Side-chain replacements in a minibinder against a dinoflagellate DUF4116 protein

A leucine in a loop near the N terminus of the target, met by several hydrophobic side chains of the starting binder, is the most distinctive residue of this site. The target is a DUF4116 domain-containing protein from Dinophyceae, possibly a single domain of it, and the binder is a helical minibinder of 93 residues. All structures and binding effects described here are computed and await experimental confirmation.

Target sequence: MAAHCAATLTTRLHKLSPAEASSWRSSVARDWRTLAHAPLAARMDDRLILEALKQDWRAMQYAGENLRGDKSFVIRALQSSAGYALQFASEPLRSDREVVLEAVRQDGCAIQHVFFQALRADPELVREAIANDWRALQFASNELRRDQEMALSAVKQSWEALKYVDEELLDDREVVEAAVRQNGEALRYASDRLRGNPELAELAEKDGWQVVTDGNDQVLQIRTEAQARFVRQPPTVKRAEHAG

Starting binder sequence: SEEAKEQLQLYSVLIFEIFEAAGRAGRSYEEAKEEFKKLVEEEEDNLFSEEFLEELLERAIKLFSKKDMGNKEDRYNVHLEFKEIQKRYLARV

Co-folded model of the target and the binder:
């Protein structure tokens, strides 16, 4: 603690000679984490920070405020490393729609790092985030998790997205059917009404799932063909075809 | 001059860091100003008059003192307004 504070004070205004700058370039090239101890002048150097970002997007936390608050630099940092670097941008840039769009185009789940929660309710941002990664649906506002278009976009990428849709959409035939066509197990998540739908049960059974009901059409068990065999194709978790 | 612009950029980043930390910790901005001034007194290559730096520091105090750094919207606005202060002073160099 005390040694770190003293070193920080000593290096804050320190200008770098050409030899010192070259030494820091070598140190950072070997290990981006050496930036944690670099003087402010080095952390304000966009080329040095970009070299560190090639190793790990977390290097963005060590960039000086001149860089973390510079829109052009932050966009380049996101493009050269990862959308998750958004969390280290200045607070205004974490609210800047263009910067956030770039981050989610790189990594859809970067939307969790927007500064104001209202941005999680922005349909265009969330649509882009989900298009990149269906898991981004979990960070969307409740209203957007009830939106059929958003849910379909995520579910068409993976039936597992049903765990993130709002409960109302578990009674939406189109959303549930899109999931069941990928994997009959998805029927387990559906509303009671849709689990009793014979057409959806037939779709699940055609995919090799067995739907067991009680006398009131209550589903008791759904079972994959993969549980019984090692069918690696077509239809499976990666199903397929990965294909897929 | 380019040397002066570079030094002012370095100074302004440091001022922001010191003042933001002070505001988050509930410390006095007058103490933050004195902390910065001590660092500059140790700087053999300082290009700026005491009057120029005092003016910049008083503008920073005025900005930060009107805001609650525990409040998310105030922190957002401090970033924007300090950037304008920085631009204004860089243009004078």
């Amino acid at each position: 603690m005390a040694a770190h504070c003293a070193a920080t004070l000593t290096t804050r205004l320190h200008k770098l000679s050409p030899a010192e700058a070259s030494s820091w370039r070598s140190s950072v090239a070997r290990d981006w984490r050496t930036l944690a101890h670099a003087p402010l002048a080095a952390r304000m150097d966009d080329r040095l920070i970009l070299e560190a970002l090639k190793q790990d997007w977390r290097a963005m936390q060590y960039a000086g405020e001149n860089l973390r608050g510079d829109k052009s630099f932050v966009i380049r940092a996101l493009q050269s490393s990862a959308g998750y670097a958004l969390q280290f941008a200045s607070e205004p840039l974490r609210s800047d729609r263009e910067v956030v769009l770039e981050a989610v185009r790189q990594d859809g789940c970067a939307i969790q790092h927007v500064f104001f929660q209202a941005l999680r309710a922005d349909p265009e941002l969330v649509r882009e985030a989900i298009a990149n990664d269906w898991r981004a649906l979990q960070f969307a506002s409740n209203e957007l998790r009830r939106d059929q278009e958003m849910a379909l976009s995520a579910v068409k990428q993976s039936w597992e997205a049903l765990k993130y849709v709002d409960e109302e959409l578990l009674d939406d035939r189109e959303v549930v059917e899109a999931a069941v066509r990928q994997n009959g197990e998805a029927l387990r998540y559906a509303s009671d009404r849709l689990r009793g739908n014979p057409e959806l049960a037939e779709l699940a059974e055609k995919d090799g799932w067995q739907v067991v009901t009680d006398g009131n059409d209550q589903v008791l068990q759904i079972r994959t063909e993969a549980q019984a065999r090692f069918v690696r194709q077509p239809p499976t978790v990666k199903r397929a075809e990965h294909a897929g | 001059s380019e040397e002066a612009k570079e030094q002012l950029q370095l100074y302004s980043v440091l001022i922001f860091e010191i003042f933001e930390a002070a505001g988050r910790a509930g410390r006095s901005y007058e103490e933050a100003k004195e902390e910065f001034k001590k660092l500059v007194e140790e700087e053999e290559d300082n290009l700026f008059s005491e009057e120029f730096l005092e003016e910049l520091l008083e503008r920073a105090i005025k900005l930060f003192s009107k805001k609650d750094m525990g409040n998310k919207e105030d922190r957002y606005n401090v970033h924007l307004e300090f950037k304008e202060i920085q631009k204004r002073y860089l243009a004078r160099v």

In the starting model, binder helix 1 runs past target Leu13, Lys15, Leu40, Met44, Glu65 and Asn66, and helix 2 also reaches Leu13. Helix 4 lies against target Glu91, Pro92, Phe115 and Phe116. Each mutant is made from and compared with the best design so far, called the reference. All replacements are in the binder.

Mutant 1. Glu3Val and Phe16Val alter helix 1, where Glu3 forms a salt bridge with target Lys15 and Phe16 rests against target Glu65. The prediction makes this pair a heavy loser for binding, and the starting design remains the reference. The mutant cannot be placed reliably on the target. Valine offers neither the charge of glutamate nor the broad face of phenylalanine, and either loss could be responsible.

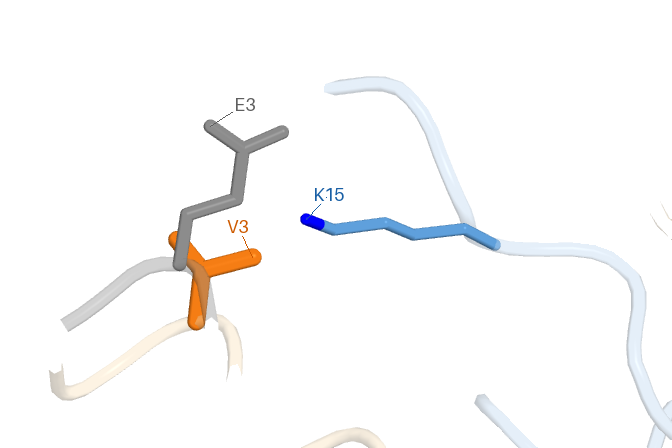
Glu3Val is shown with target Lys15, with the old side chain in gray, the new one in orange and the target residue in blue. Throughout, dashed lines are the polar contacts of just the one model drawn; the discussion ignores those that don't recur across predictions.

Mutant 2. Glu35Lys reverses the charge of a helix 2 residue that has no persistent contact with the target. The modelled interface binds better, and this mutant becomes the reference. Lys35 makes no lasting contact either, but elsewhere binder Glu6 and Glu17 gain salt bridges to target Lys15 and Arg43, respectively, and binder Leu10 reaches target His14. The benefit appears indirect, and the contacts do not show how it arises.

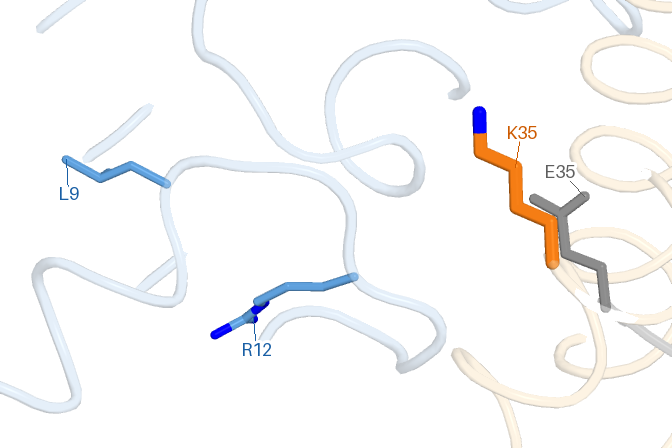
Glu35Lys is shown with target Leu9 and Arg12.

Mutant 3. Val13Leu enlarges a helix 1 residue seated among target Leu40, Met44 and Asn66, while Leu39Ile reshapes a helix 2 residue touching target Leu13. The computed binding outlook is strongly negative, and neither replacement is kept. No dependable complex emerges. The space around binder Val13 may be too tight for leucine, although the altered branching at position 39 could also contribute.

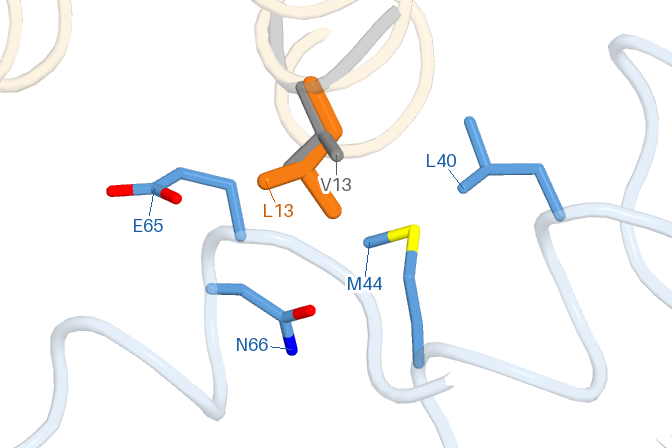
Val13Leu is overlaid on the reference pose beside target Leu40, Met44, Glu65 and Asn66.

Mutant 4. Glu6Lys and Glu17Arg reverse two helix 1 charges that pair with target Lys15 and Arg43, respectively. This mutant is predicted to bind far less avidly than the reference and is set aside. Its position on the target is uncertain. Both salt bridges would become encounters between positive charges, so repulsion is a likely cause, though the share of each replacement is unknown.

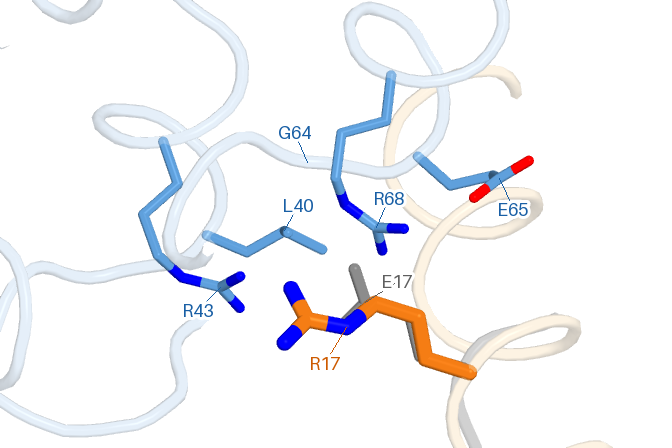
Glu17Arg is overlaid on the reference pose near target Arg43, Glu65 and Arg68.

Mutant 5. Phe16Arg changes the helix 1 contact with target Glu65, and Leu80Tyr changes the helix 4 contact with target Pro92. The expected outcome for binding is a steep decline, so the reference stands. The model finds no convincing arrangement of the two chains. Arginine could in principle pair with target Glu65, but it may substitute poorly for a nonpolar ring, or the tyrosine may crowd the proline.

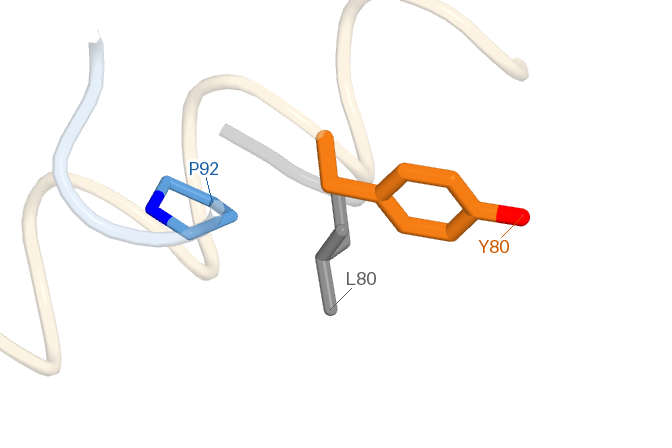
Leu80Tyr is overlaid on the reference pose beside target Pro92.

Mutant 6. His79Asn replaces a helix 4 residue that hydrogen bonds to target Glu65 and Glu91 and lies against target Ser90, Glu91 and Pro92. The calculations indicate that it strongly disfavors complex formation, and His79 is retained. No trustworthy binding mode remains. Asparagine can also donate hydrogen bonds, but it probably lacks the reach to bridge both carboxylates and the ring surface to fill the space beside them.

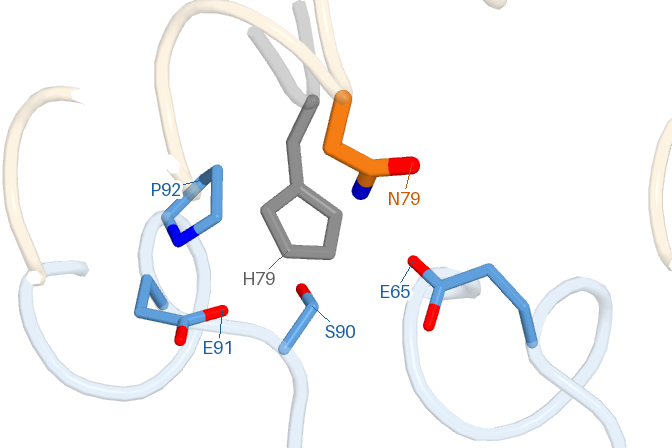
His79Asn is overlaid on the reference pose with target Glu65, Ser90, Glu91 and Pro92.

Mutant 7. Lys72Pro and Leu80Lys both fall in helix 4, where Lys72 touches target Phe115 and hydrogen bonds to its backbone, and Leu80 meets target Pro92. The pair can be called a predicted loser for binding and is not carried forward. Both new residues touch the same partners, but the backbone hydrogen bond is gone. Binder His79 also loses its hydrogen bond and packing with target Glu91, while an unfavorable approach of binder Glu20 to that glutamate disappears. Helix 4 may shift, with the lost interactions outweighing the relief of repulsion.

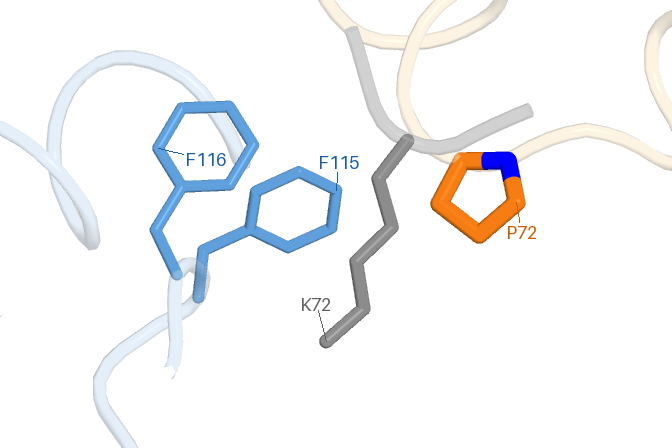
Lys72Pro is shown with target Phe115 and Phe116.

Mutant 8. Glu17Asp shortens the helix 1 side chain that forms a salt bridge with target Arg43. The interface is predicted to bind far worse, and Glu17 stays. The mutant has no well-defined placement. Because the charge is conserved, the result suggests that the carboxylate needs the full length of glutamate to reach its partner. The lower helix propensity of aspartate may add to the cost.

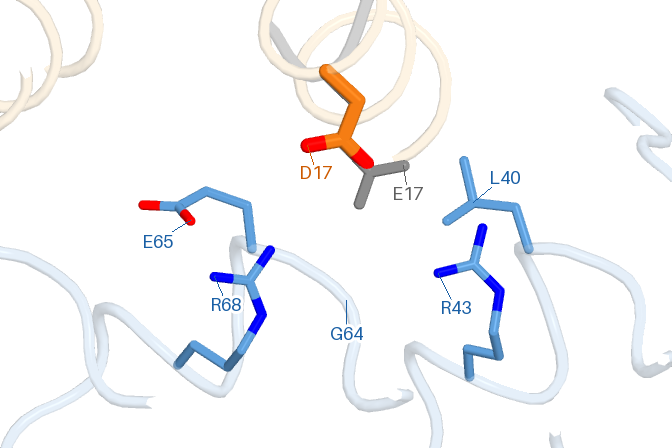
Glu17Asp is overlaid on the reference pose near target Leu40, Arg43 and Glu65.

Mutant 9. Leu10Arg and Leu14Met alter successive turns of helix 1. Leu10 contacts target Leu13, His14, Leu40, Ala41 and Met44, and binder Leu14 contacts target Thr11, Leu13 and Leu40. The modelled outlook for binding is very poor, and the reference is unchanged. No credible complex is obtained. Burying a charged arginine in this largely nonpolar patch is the more obvious liability, but its effect is not separated from that of methionine.

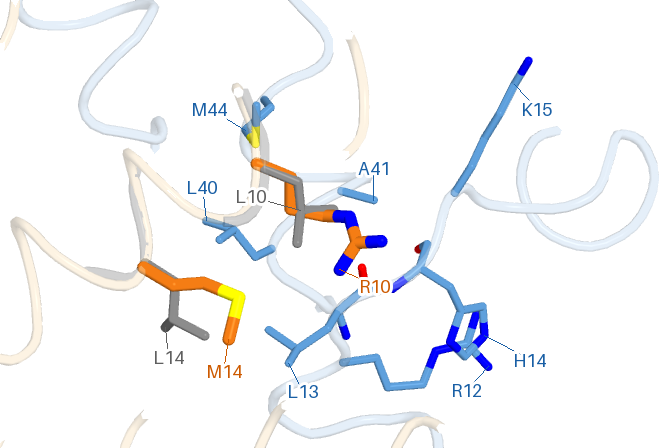
Leu10Arg and Leu14Met are overlaid on the reference pose with target Leu13, His14, Leu40, Ala41 and Met44.

Mutant 10. Tyr11Lys and Leu14Val replace two helix 1 residues that flank target Leu13, with Leu14 also touching target Thr11 and Leu40. The mutant is expected to bind much less avidly than the reference and is dropped. Its contacts cannot be assigned with confidence. A charged chain and a shorter, branched one plausibly remove nonpolar cover from target Leu13.

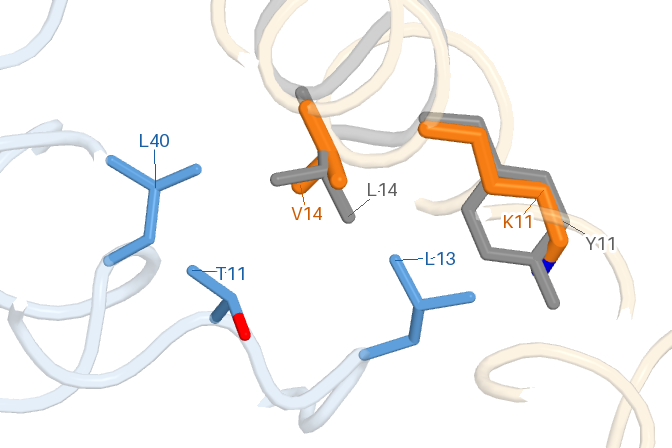
Leu14Val and Tyr11Lys are shown with target Thr11, Leu13 and Leu40.

Mutant 11. A single replacement, Phe16Ala, removes the helix 1 ring that lies against target Glu65. The computed result is a sharp decline in binding, so Phe16 is kept. The binder no longer settles into a reliable position. This isolates Phe16 as important despite its modest contact. The ring may cover the aliphatic part of the glutamate or brace the binder's own helices.

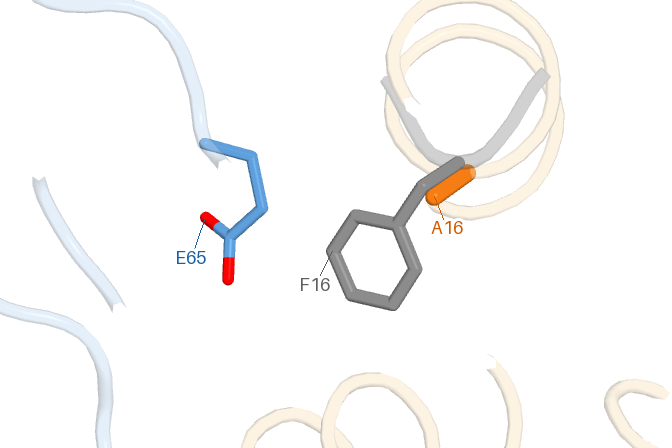
Phe16Ala is overlaid on the reference pose beside target Glu65.

Mutant 12. Leu14Tyr places an aromatic ring in helix 1 where leucine meets target Thr11, Leu13 and Leu40, and Leu39Gln puts an amide in helix 2 where leucine meets target Leu13. The calculations indicate that the pair favors complex formation, and it joins Glu35Lys in the reference. Tyr14 keeps contact with target Leu13 and Leu40 but not Thr11, while Gln39 only grazes target Arg12 and Leu13. Binder Phe36 now reaches target Leu13 too. Repacking around that leucine may explain the gain, though neither replacement can be credited alone.

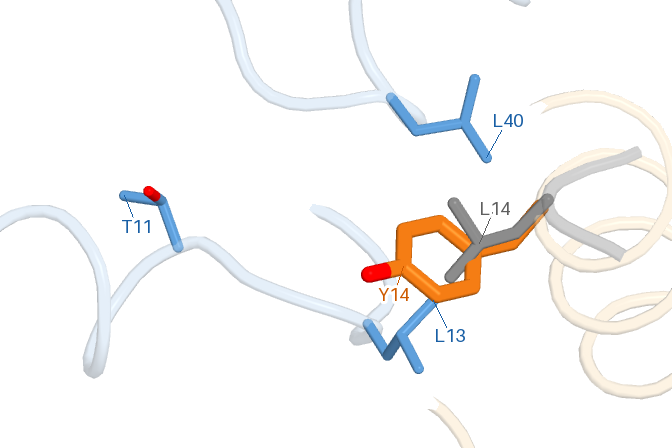
Leu14Tyr is shown with target Thr11, Leu13 and Leu40.

Mutant 13. Phe16His changes the helix 1 ring next to target Glu65, and Glu42Asp shortens a helix 2 residue with no consistent target contact. By prediction the pair loses badly for binding, and it is discarded. The model leaves the bound arrangement unresolved. In line with mutant 11, a smaller, more polar ring may be inadequate at position 16, although aspartate could also destabilize helix 2.

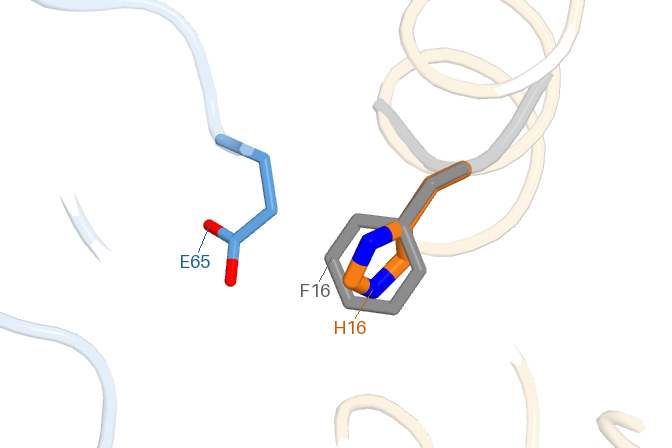
Phe16His is overlaid on the reference pose next to target Glu65.

Mutant 14. Tyr11Ala and Glu17Ala truncate two helix 1 residues. Tyr11 lies against target Leu13, and binder Glu17 pairs with target Arg43 and hydrogen bonds to the backbone of target Glu65. The computed interface binds much worse, and the reference holds. No secure placement is found. Alanine can make neither polar interaction of Glu17, which mutant 8 suggests would be costly, and losing the tyrosine ring may compound this.

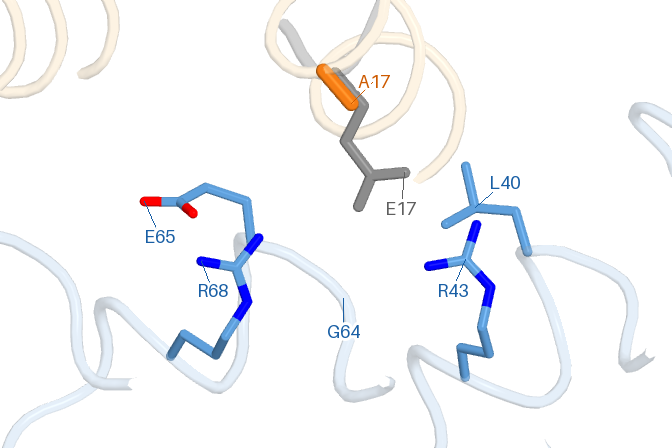
Glu17Ala is overlaid on the reference pose near target Arg43, Gly64 and Glu65.

Mutant 15. Tyr11Phe and Tyr76Phe each remove a hydroxyl group. Tyr11 in helix 1 touches target Leu13, and Tyr76 in helix 4 touches target Glu91, Pro92, Ser95 and Phe116. The predicted binding outlook is sharply negative, and both tyrosines stay. The mutant yields no reliable complex. The contacts do not explain so large an effect, since neither hydroxyl has an identified hydrogen bond to the target.

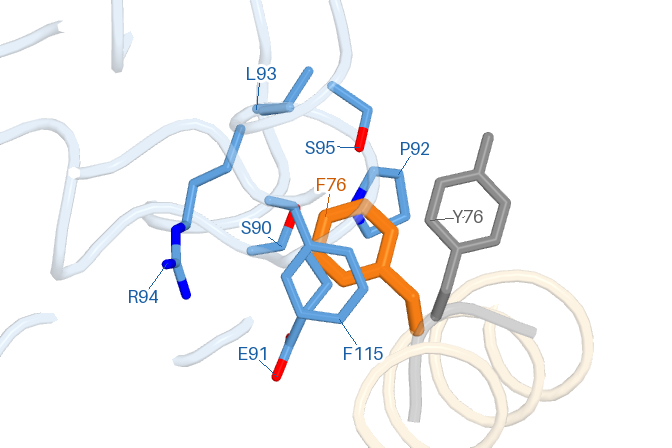
Tyr76Phe is overlaid on the reference pose with target Glu91, Pro92, Ser95 and Phe115.

Mutant 16. Glu6Tyr replaces the helix 1 salt bridge partner of target Lys15, and Gln39Leu restores leucine in helix 2 where glutamine brushes target Arg12 and Leu13. The mutant is predicted to bind more avidly than the reference and takes its place. Tyr6 lies along target Lys15, and Leu39 again rests against target Leu13. Binder Leu10, Val13 and Glu43 gain contacts with target Met44, Glu65 and His14, respectively. Broader packing seems to outweigh the lost salt bridge, although the contribution of each replacement is unknown.

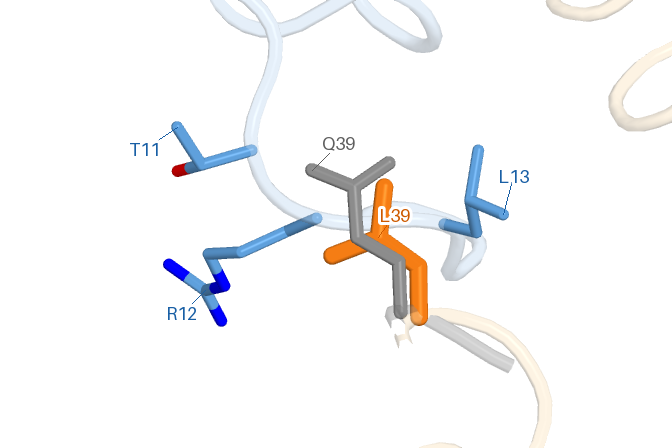
Gln39Leu is shown with target Thr11, Arg12 and Leu13.

Mutant 17. Val13Trp and Phe16Lys alter helix 1, where Val13 sits among target Leu40, Met44, Glu65 and Asn66, and Phe16 adjoins target Glu65. The modelled outcome is a large decline in binding, and neither is adopted. No convincing pose results. Tryptophan probably overfills the space occupied by valine, and lysine removes a ring already found to matter, so either could suffice.

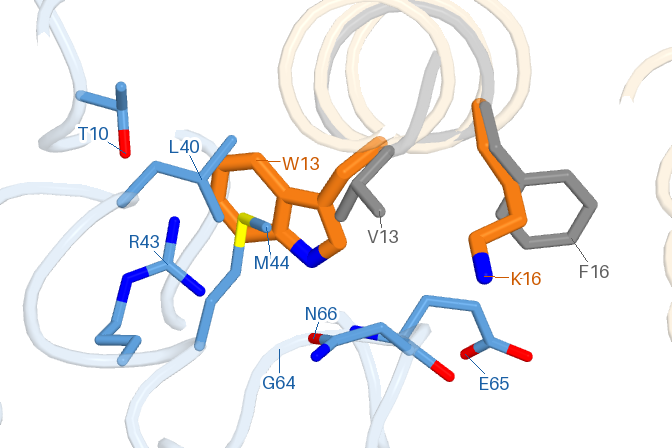
Val13Trp and Phe16Lys are overlaid on the reference pose with target Leu40, Met44, Glu65 and Asn66.

The best design overall is mutant 16, which differs from the start by Glu6Tyr, Leu14Tyr and Glu35Lys. It is predicted to bind far better than the starting design, and its interface is modelled with confidence.

Final binder sequence: SEEAKYQLQLYSVYIFEIFEAAGRAGRSYEEAKEKFKKLVEEEEDNLFSEEFLEELLERAIKLFSKKDMGNKEDRYNVHLEFKEIQKRYLARV

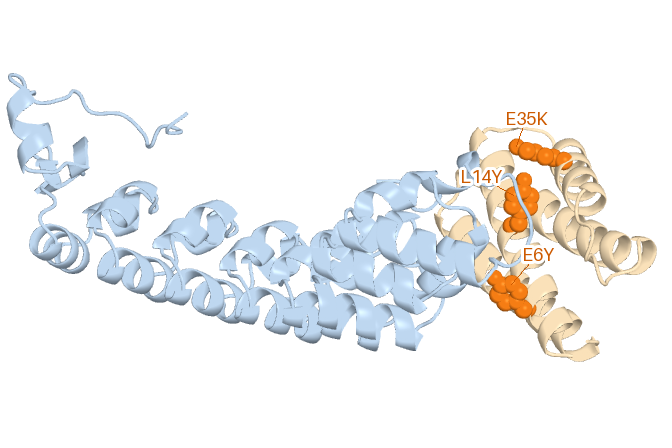
The final complex is shown with the target in pale blue, the binder in pale orange and the side chains that differ from the start as orange spheres.

The predictions favor a binder that surrounds target Leu13 and the neighboring Leu40 and Met44 with nonpolar and aromatic side chains. Binder Leu10, Tyr11, Val13, Tyr14, Phe36 and Leu39 provide this surface, and Tyr6 extends it along target Lys15. Binder positions 6 and 14 accept tyrosine, whereas position 13 appears to need a small hydrophobic residue, though these readings rest on paired replacements. Lysine is favored over glutamate at position 35, apparently through an indirect effect.

The clearest preferences, each supported by a single replacement, are binder Phe16 against target Glu65, the full-length carboxylate of binder Glu17 at target Arg43, and binder His79 between target Glu65 and Glu91. Binder Lys72, Tyr76 and Leu80 complete the helix 4 surface against target Pro92, Phe115 and Phe116 and are best retained. The models argue against shortening residues 16, 17 or 79. With less certainty about individual causes, they also disfavor positive charge facing target Lys15 and Arg43, charged residues in the nonpolar patch, added bulk at binder position 13, and removing the hydroxyls of Tyr11 and Tyr76 together.